A glutamate sits on a helix beside two phenylalanines and a lysine, placing a negative charge in the middle of a partly greasy surface. This surface belongs to holo-[acyl-carrier-protein] synthase from a candidate division Zixibacteria bacterium, and the binder is a nanobody. Every structure and outcome here is a computational prediction, and none is measured.

Target: MNEENLQSSFFEKNVSLGVDIESIERFKEMISRFKRSTLKRIYTETELKYCFSKINPAPSLAARFAFKEAAFKALSPLGERIYHRQVEINNSSSGAPQARFVSEELNSKYLLKVTLSHSRHDAIAFVAAIKRDDS

Starting nanobody: EVQLVESGGGLVQTGGSLRLSCTASGSATFGSYMGWYRQVPGTQYELVAGILGSRLILYEDSVKGRFTISRDNAKNTLYLQMNSLKPEDTGMYYCAGGMRGSSTLSWGQGTQVTVSS

Predicted starting complex, target first:
Amino acid sequence: MNEENLQSSFFEKNVSLGVDIESIERFKEMISRFKRSTLKRIYTETELKYCFSKINPAPSLAARFAFKEAAFKALSPLGERIYHRQVEINNSSSGAPQARFVSEELNSKYLLKVTLSHSRHDAIAFVAAIKRDDS
Amino acid sequence: EVQLVESGGGLVQTGGSLRLSCTASGSATFGSYMGWYRQVPGTQYELVAGILGSRLILYEDSVKGRFTISRDNAKNTLYLQMNSLKPEDTGMYYCAGGMRGSSTLSWGQGTQVTVSS
């Protein structure tokens, strides 16, 4: 077995992917009447502060919801089921989005990688979940 | 053309129960966004209960534990079971849903719920 076959086998066992796409306008309309307490059931305070710092928060809110759905899809095959508030996107000092679990226990078990994009109409999130070594 | 049709509203005494139904007509099917909203006269619409994505269920705080949202994909129907009704639950209840293949949200015409003392 060559090294490429060994690397492929490792990725199949330890790396899982998820993707989700959300219509920005449909998402905005659905949540337009949500109370702050309802939004806190979906988003962390860090995420709400970031999204509402934008002139138009809807693309950022939709992208983060897509992230939470994509993260669930990526983690489920690895045996981890999550709620929306258990994962978040924080922006680094450079402004780049970084995915993490709210719980440090889960951060020690998995690495989350995310990329976000949106057009005028849709927001998409792509997530890779990577099992960490259990030492 | 998509029509959402609500039914099950009516007059009920405090402590009673009602079950609201919302069915999408035509060839449209519910996608990943659906919910029940209500409007008390003189106020804005508020979310009562919603199903967002494949698994997120949300309830307004004052109805949690009393109301249950559910869906039947085979019947293309969204339900709201309302138990232990109170006079403050009185209002017009609207179904809203994002249909597969649509970029917009669809709304029903509303069904009146009146809870008497």
């Amino acid at each position: 077995m060559n090294e490429e076959n060994l690397q492929s086998s490792f990725f199949e066992k330890n790396v899982s992917l998820g993707v989700d796409i959300e219509s920005i306008e449909r998402f905005k309309e659905m949540i337009s009447r949500f109370k702050r307490s309802t939004l806190k059931r979906i988003y962390t305070e860090t995420e709400l502060k970031y999204c509402f710092s934008k002139i138009n928060p809807a693309p950022s809110l939709a992208a983060r919801f897509a992230f939470k759905e994509a993260a669930f899809k990526a983690l489920s095959p690895l045996g981890e089921r999550i709620y929306h508030r258990q994962v978040e996107i924080n922006n680094s000092s450079s402004g780049a989005p970084q995915a993490r679990f709210v719980s440090e226990e889960l951060n020690s078990k998995y690495l989350l990688k995310v990329t976000l994009s949106h057009s005028r109409h849709d927001a998409i999130a792509f997530v890779a979940a990577i099992k960490r070594d259990d030492s | 053309e998509v029509q959402l049709v609500e039914s099950g509203g009516g007059l009920v005494q405090t402590g009673g129960s009602l079950r609201l139904s919302c069915t999408a007509s035509g060839s449209a099917t519910f996608g990943s966004y659906m919910g029940w909203y209500r409007q008390v006269p003189g106020t804005q619409y508020e979310l009562v209960a919603g199903i967002l994505g494949s698994r997120l269920i949300l309830y307004e705080d004052s109805v949690k534990g009393r109301f249950t949202i559910s869906r039947d994909n085979a019947k293309n129907t969204l339900y709201l079971q309302m138990n232990s009704l109170k006079p403050e639950d009185t209002g017009m209840y609207y179904c809203a849903g994002g249909m597969r293949g649509s970029s917009t949200l669809s709304w029903g015409q509303g069904t009146q719920v009146t809870v008497s003392s």

Numbering runs sequentially along each chain rather than by an antibody scheme. Each round makes replacements in the parent, the best design so far, and is judged against it.

Round 1 makes L56F/T104L. In the binder, CDR2 Leu56 rests against target Ile42 and His84, while CDR3 Thr104 grazes target Arg26. The variant ranks worse. Phe56 keeps the same partners and Leu104 remains peripheral, but binder Arg55 loses its salt bridge to target Glu69 and its hydrogen bond to the Ile82 backbone. The larger ring may displace its neighbour.

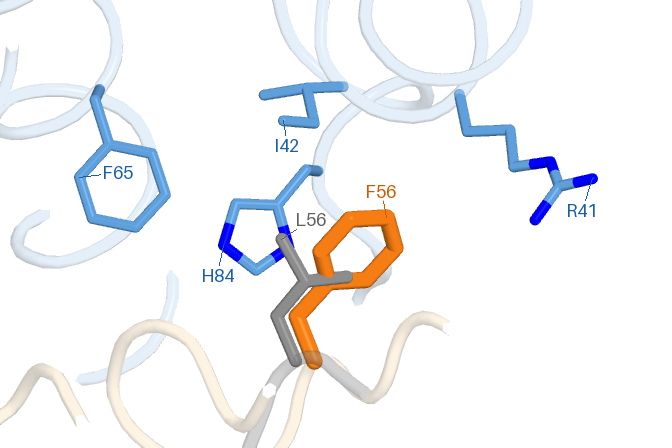
L56F near target Ile42, Phe65 and His84, with the old side chain gray, the new one orange and target residues blue. Each close-up shows one of several predicted models, with close polar atoms joined by dashes; the description keeps to bonds found in a majority of the models.

Round 2 tries G98L/T104D, at CDR3 positions that only brush target Arg26. The predicted effect is strongly negative, with no reliable binding pose. Such faint contacts do not explain this, though the loop may need glycine's flexibility.

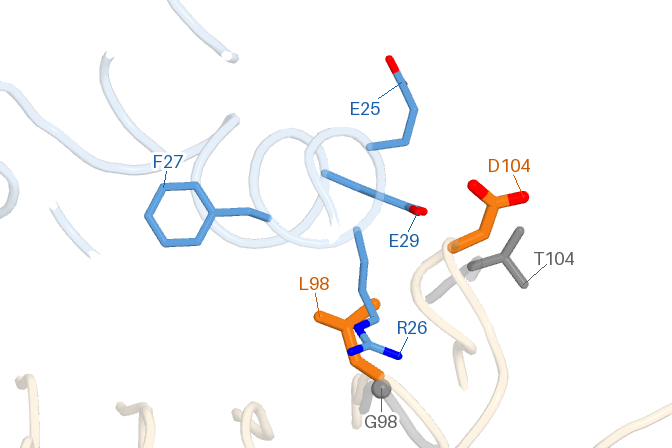
G98L/T104D laid onto the parent's pose, near target Glu25, Arg26, Phe27 and Glu29.

Round 3 brings Y33R/L105Y. The binder's CDR1 Tyr33 hydrogen-bonds to target Glu22 and lies against Arg26 and Met30; its CDR3 Leu105 covers target Arg26, Glu29 and Met30. The ranking is essentially unchanged, so the parent stays. Binder Arg33 forms a salt bridge with Glu22 and touches Met30 and Phe65, while Tyr105 keeps the packing but loses a backbone hydrogen bond to Glu29. Gains and losses may cancel.

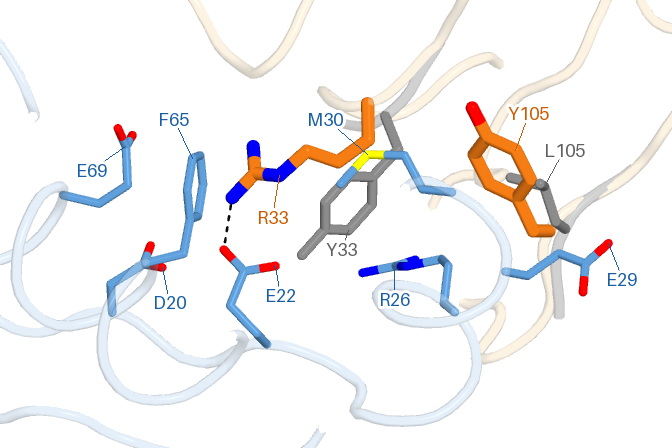
Y33R/L105Y near target Glu22, Arg26, Glu29, Met30 and Phe65.

Round 4 introduces L56D/L58G in CDR2, where Leu56 touches target Ile42 and His84, and Leu58 touches target Phe34 and Ile42. This ranks far worse, and the complex cannot be modelled with confidence. Trading two leucines for a charge and a gap probably strips the hydrophobic patch of its cover.

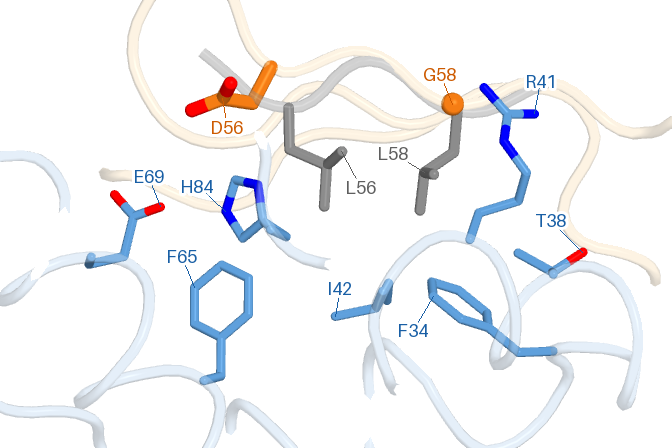
L56D/L58G laid onto the parent's pose, near target Phe34, Ile42 and His84.

In round 5, S32R/Y59L alters CDR1 Ser32, which has no consistent target partner, and CDR2 Tyr59, which skims target Arg41. The predicted effect is positive, and the variant becomes the parent. Binder Arg32 forms salt bridges with target Asp20, Glu22 and Glu69, while Leu59 stays marginal. A long, positive side chain in this acidic cluster is the likely benefit, although neither replacement is tested alone.

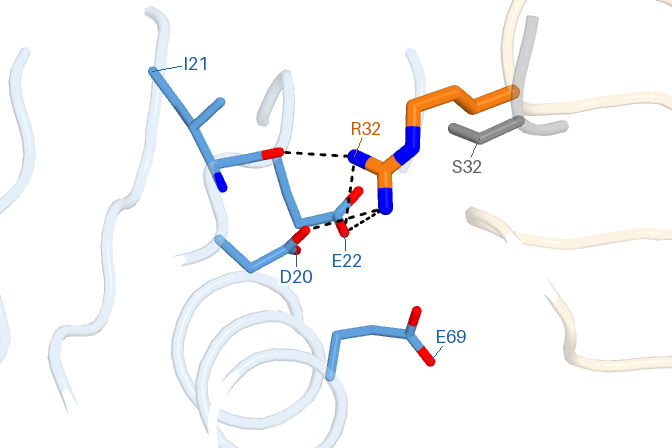
S32R near target Asp20, Glu22 and Glu69.

Round 6 tests G53F/L59D in CDR2, where Gly53 just reaches target Phe65 and Leu59 just reaches target Arg41. It ranks worse. Phe53 packs against Phe65 and Glu69, and Asp59 gains nothing. Meanwhile, binder Arg32 loses Glu69 and nears the target's positive Arg26 and Lys73, and binder Leu52 and Leu56 slip off Phe34 and Ile42, respectively. The ring seems to win its place at its neighbours' expense.

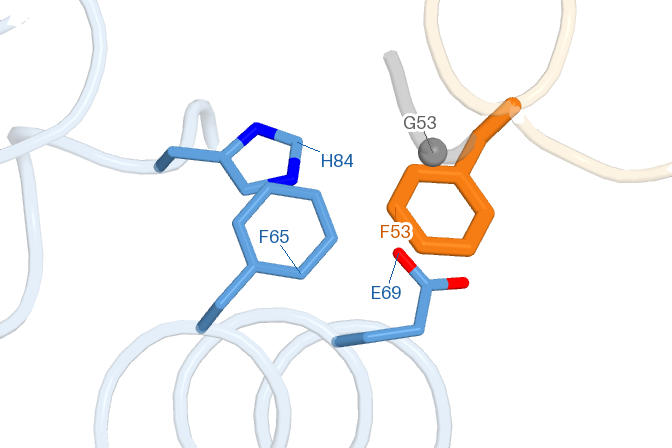
G53F near target Phe65, Glu69 and His84, with the parent laid onto the new pose.

Round 7 combines Y33R/S54Y. Binder Tyr33 still meets target Glu22, Arg26 and Met30, and CDR2 Ser54 lightly touches target Glu69. The pair ranks better and is carried forward. Binder Arg33 bridges Asp20, Glu22 and Glu69, while Arg32 gives up Glu22. Tyr54 lies against target Glu69, Phe72 and Lys73, and its backbone hydrogen-bonds to Glu69; binder Arg55 now reaches target Arg81. Charge pairing and aromatic packing may both contribute, and since Y33R brought no net gain in round 3, context appears to matter.

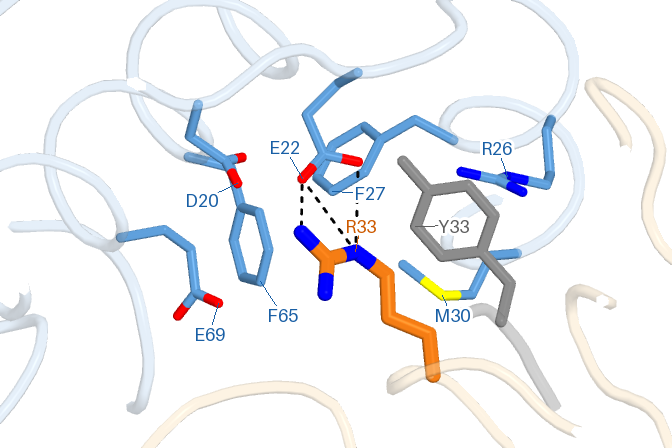
Y33R near target Asp20, Glu22, Met30, Phe65 and Glu69.

Round 8 makes R55F/G98R. CDR2 Arg55 lies along target Phe72, Arg81 and Tyr83, hydrogen-bonding to Tyr83 and the Arg81 backbone, while binder Gly98 grazes Arg26. The predicted effect is strongly negative, and no dependable pose emerges. Phenylalanine cannot supply those hydrogen bonds, but losing the glycine could matter as much.

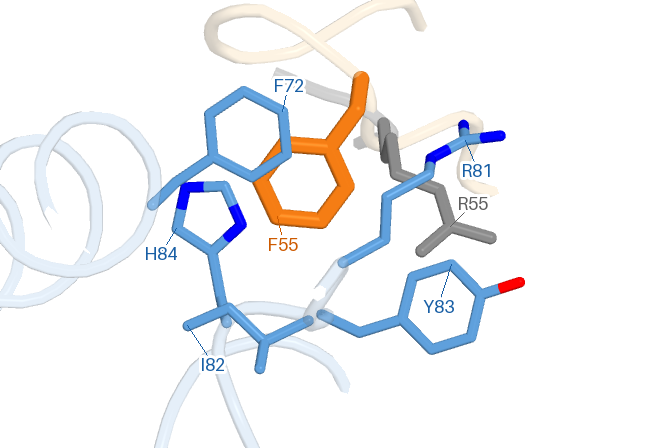
R55F near target Phe72, Arg81, Tyr83 and His84.

Round 9 tries L56N/G98A. Binder Leu56 now sits against target Ile42, Phe65 and His84, and Gly98 remains at the edge of Arg26. The variant ranks far worse, with its placement uncertain. A polar amide probably suits the hydrophobic patch poorly, and even alanine may constrain CDR3.

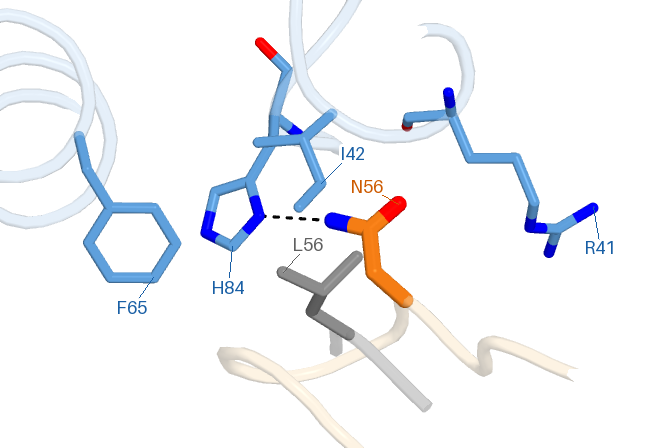
L56N near target Ile42, Phe65 and His84.

Round 10 pairs Y54S/S103R. Binder Tyr54 covers target Glu69, Phe72 and Lys73, and the backbone of CDR3 Ser103 hydrogen-bonds to target Ser23. The predicted effect is neutral, and the parent is kept. Arg103 adds packing with target His121 and a salt bridge to Asp122. Ser54 hydrogen-bonds to Glu69 and His84 but leaves Lys73, and binder Arg33 loses Glu69. A gain in one loop may offset losses in the others.

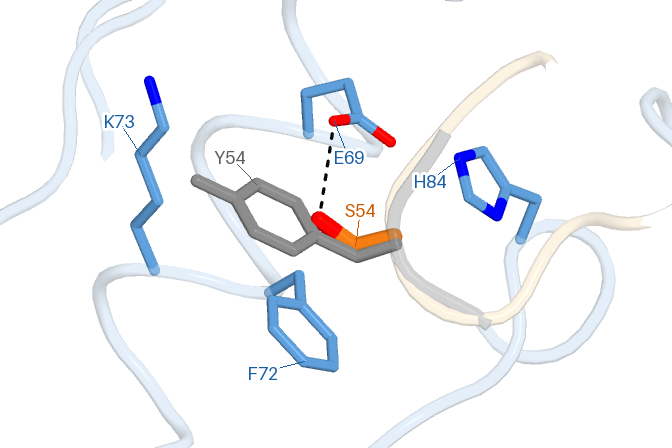
Y54S near target Glu69, Phe72, Lys73 and His84.

Round 11 makes R55T/S103T, changing the binder arginine that spans target Phe72, Arg81 and Tyr83 and the serine bonded to target Ser23. This design ranks worse. Thr103 preserves the backbone bond, and Thr55 still touches both rings, but arginine's hydrogen bonds vanish and binder Tyr54 stops packing against Glu69. A new salt bridge from binder Asp61 to target Arg41 apparently cannot compensate for the shorter reach.

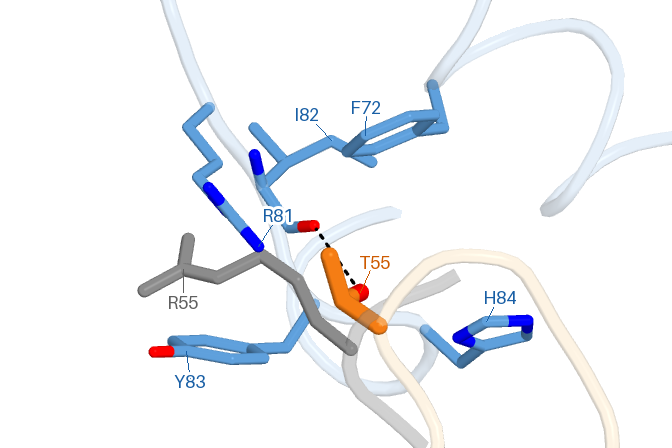
R55T near target Phe72, Arg81 and Tyr83.

In round 12, Y54G/L56F replaces the binder tyrosine on target Glu69, Phe72 and Lys73 and the leucine on target Ile42, Phe65 and His84. The predicted effect is strongly negative, leaving no trustworthy pose. Removing one side chain while enlarging another plausibly disrupts the fit of CDR2.

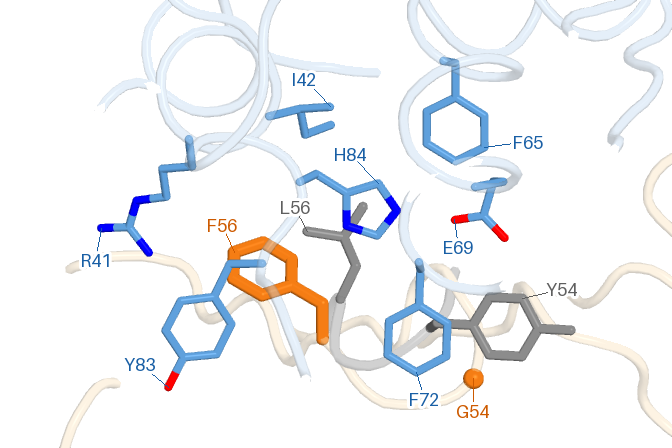
Y54G/L56F near target Ile42, Phe65, Glu69, Phe72 and His84.

Round 13 introduces S103R/L105W in CDR3, where Ser103 bonds to target Ser23 and Leu105 covers target Arg26, Glu29 and Met30. It ranks better and becomes the parent. Arg103 keeps the Ser23 bond, hydrogen-bonds to the target's His121 backbone and forms a salt bridge with Asp122. Trp105 offers a broader surface to leucine's former partners, and binder Tyr54 gains a backbone bond to target His84. Either replacement, or both, could be responsible.

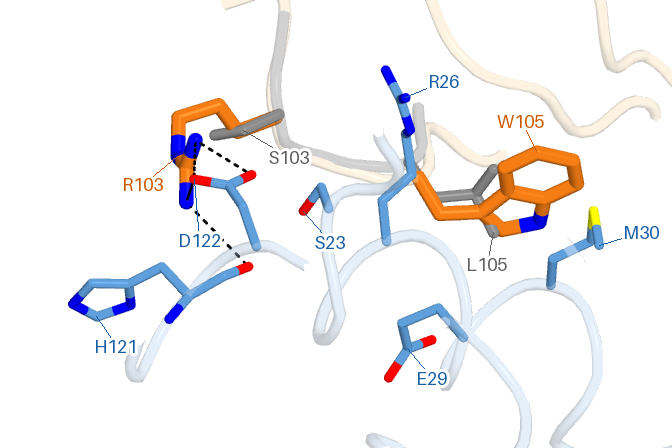
S103R/L105W near target Ser23, Arg26, Glu29, Met30, His121 and Asp122.

Round 14 tests R55A/L59G. Binder Arg55 holds target Phe72, Arg81 and Tyr83, and the Leu59 backbone now hydrogen-bonds to target Arg41. The result ranks far worse. Ala55 and Gly59 hardly reach the target, binder Tyr54 loses its Glu69 packing and His84 bond, and Leu56 leaves Ile42. Although binder Leu52 picks up Phe65, CDR2 seems to loosen overall.

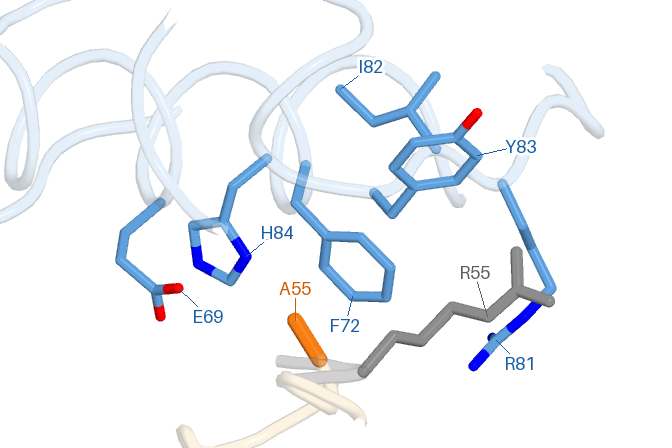
R55A near target Glu69, Phe72, Arg81, Tyr83 and His84.

Round 15 makes Y54K/L58D. Binder Tyr54 lies against target Glu69, Phe72 and Lys73, and Leu58 against target Arg41 and Ile42. The predicted effect is strongly negative, and the model finds no convincing pose. Each new charge has an opposite charge nearby, but lysine may be repelled by Lys73, and aspartate is a poor partner for Ile42.

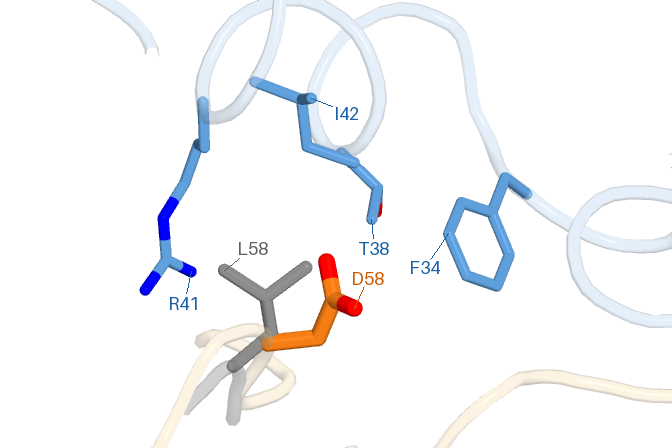
L58D laid onto the parent's pose, near target Phe34, Thr38, Arg41 and Ile42.

The best design is the round 13 variant, carrying S32R/Y33R/S54Y/Y59L/S103R/L105W. It ranks far better than the start, and its interface is predicted with confidence.

Final nanobody: EVQLVESGGGLVQTGGSLRLSCTASGSATFGRRMGWYRQVPGTQYELVAGILGYRLILLEDSVKGRFTISRDNAKNTLYLQMNSLKPEDTGMYYCAGGMRGSRTWSWGQGTQVTVSS

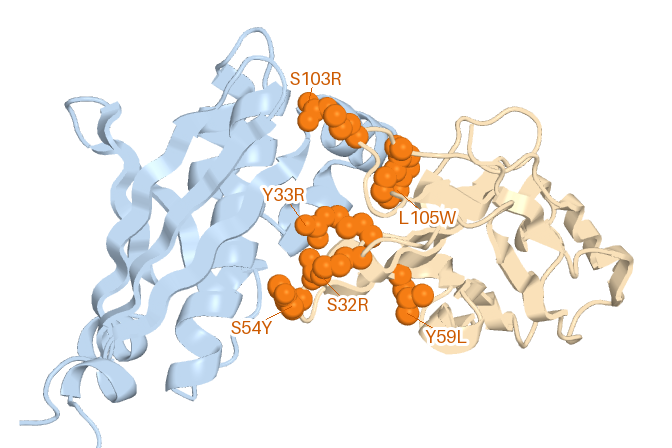
The whole final complex, with the target pale blue, the binder pale orange and side chains that differ from the start as orange spheres.

For this target, the predictions favor arginines at binder positions 32 and 33, facing the acidic cluster of Asp20, Glu22 and Glu69, and at 103, reaching Asp122. They favor tyrosine at 54 beside target Phe72, a long hydrogen-bonding arginine at 55, and leucines at 56 and 58 over target Ile42. Tryptophan at 105 suits the helix face around target Met30. The unchanged framework contributes too, with binder Leu47 on target Phe34 and binder Glu46 and Glu60 paired with target Lys35.

The predictions disfavor replacing binder Arg55, putting polar residues at 56 or 58, adding phenylalanine at 53 or 56, and giving up Gly98. Because every replacement comes paired with another, these preferences remain inferences about individual positions.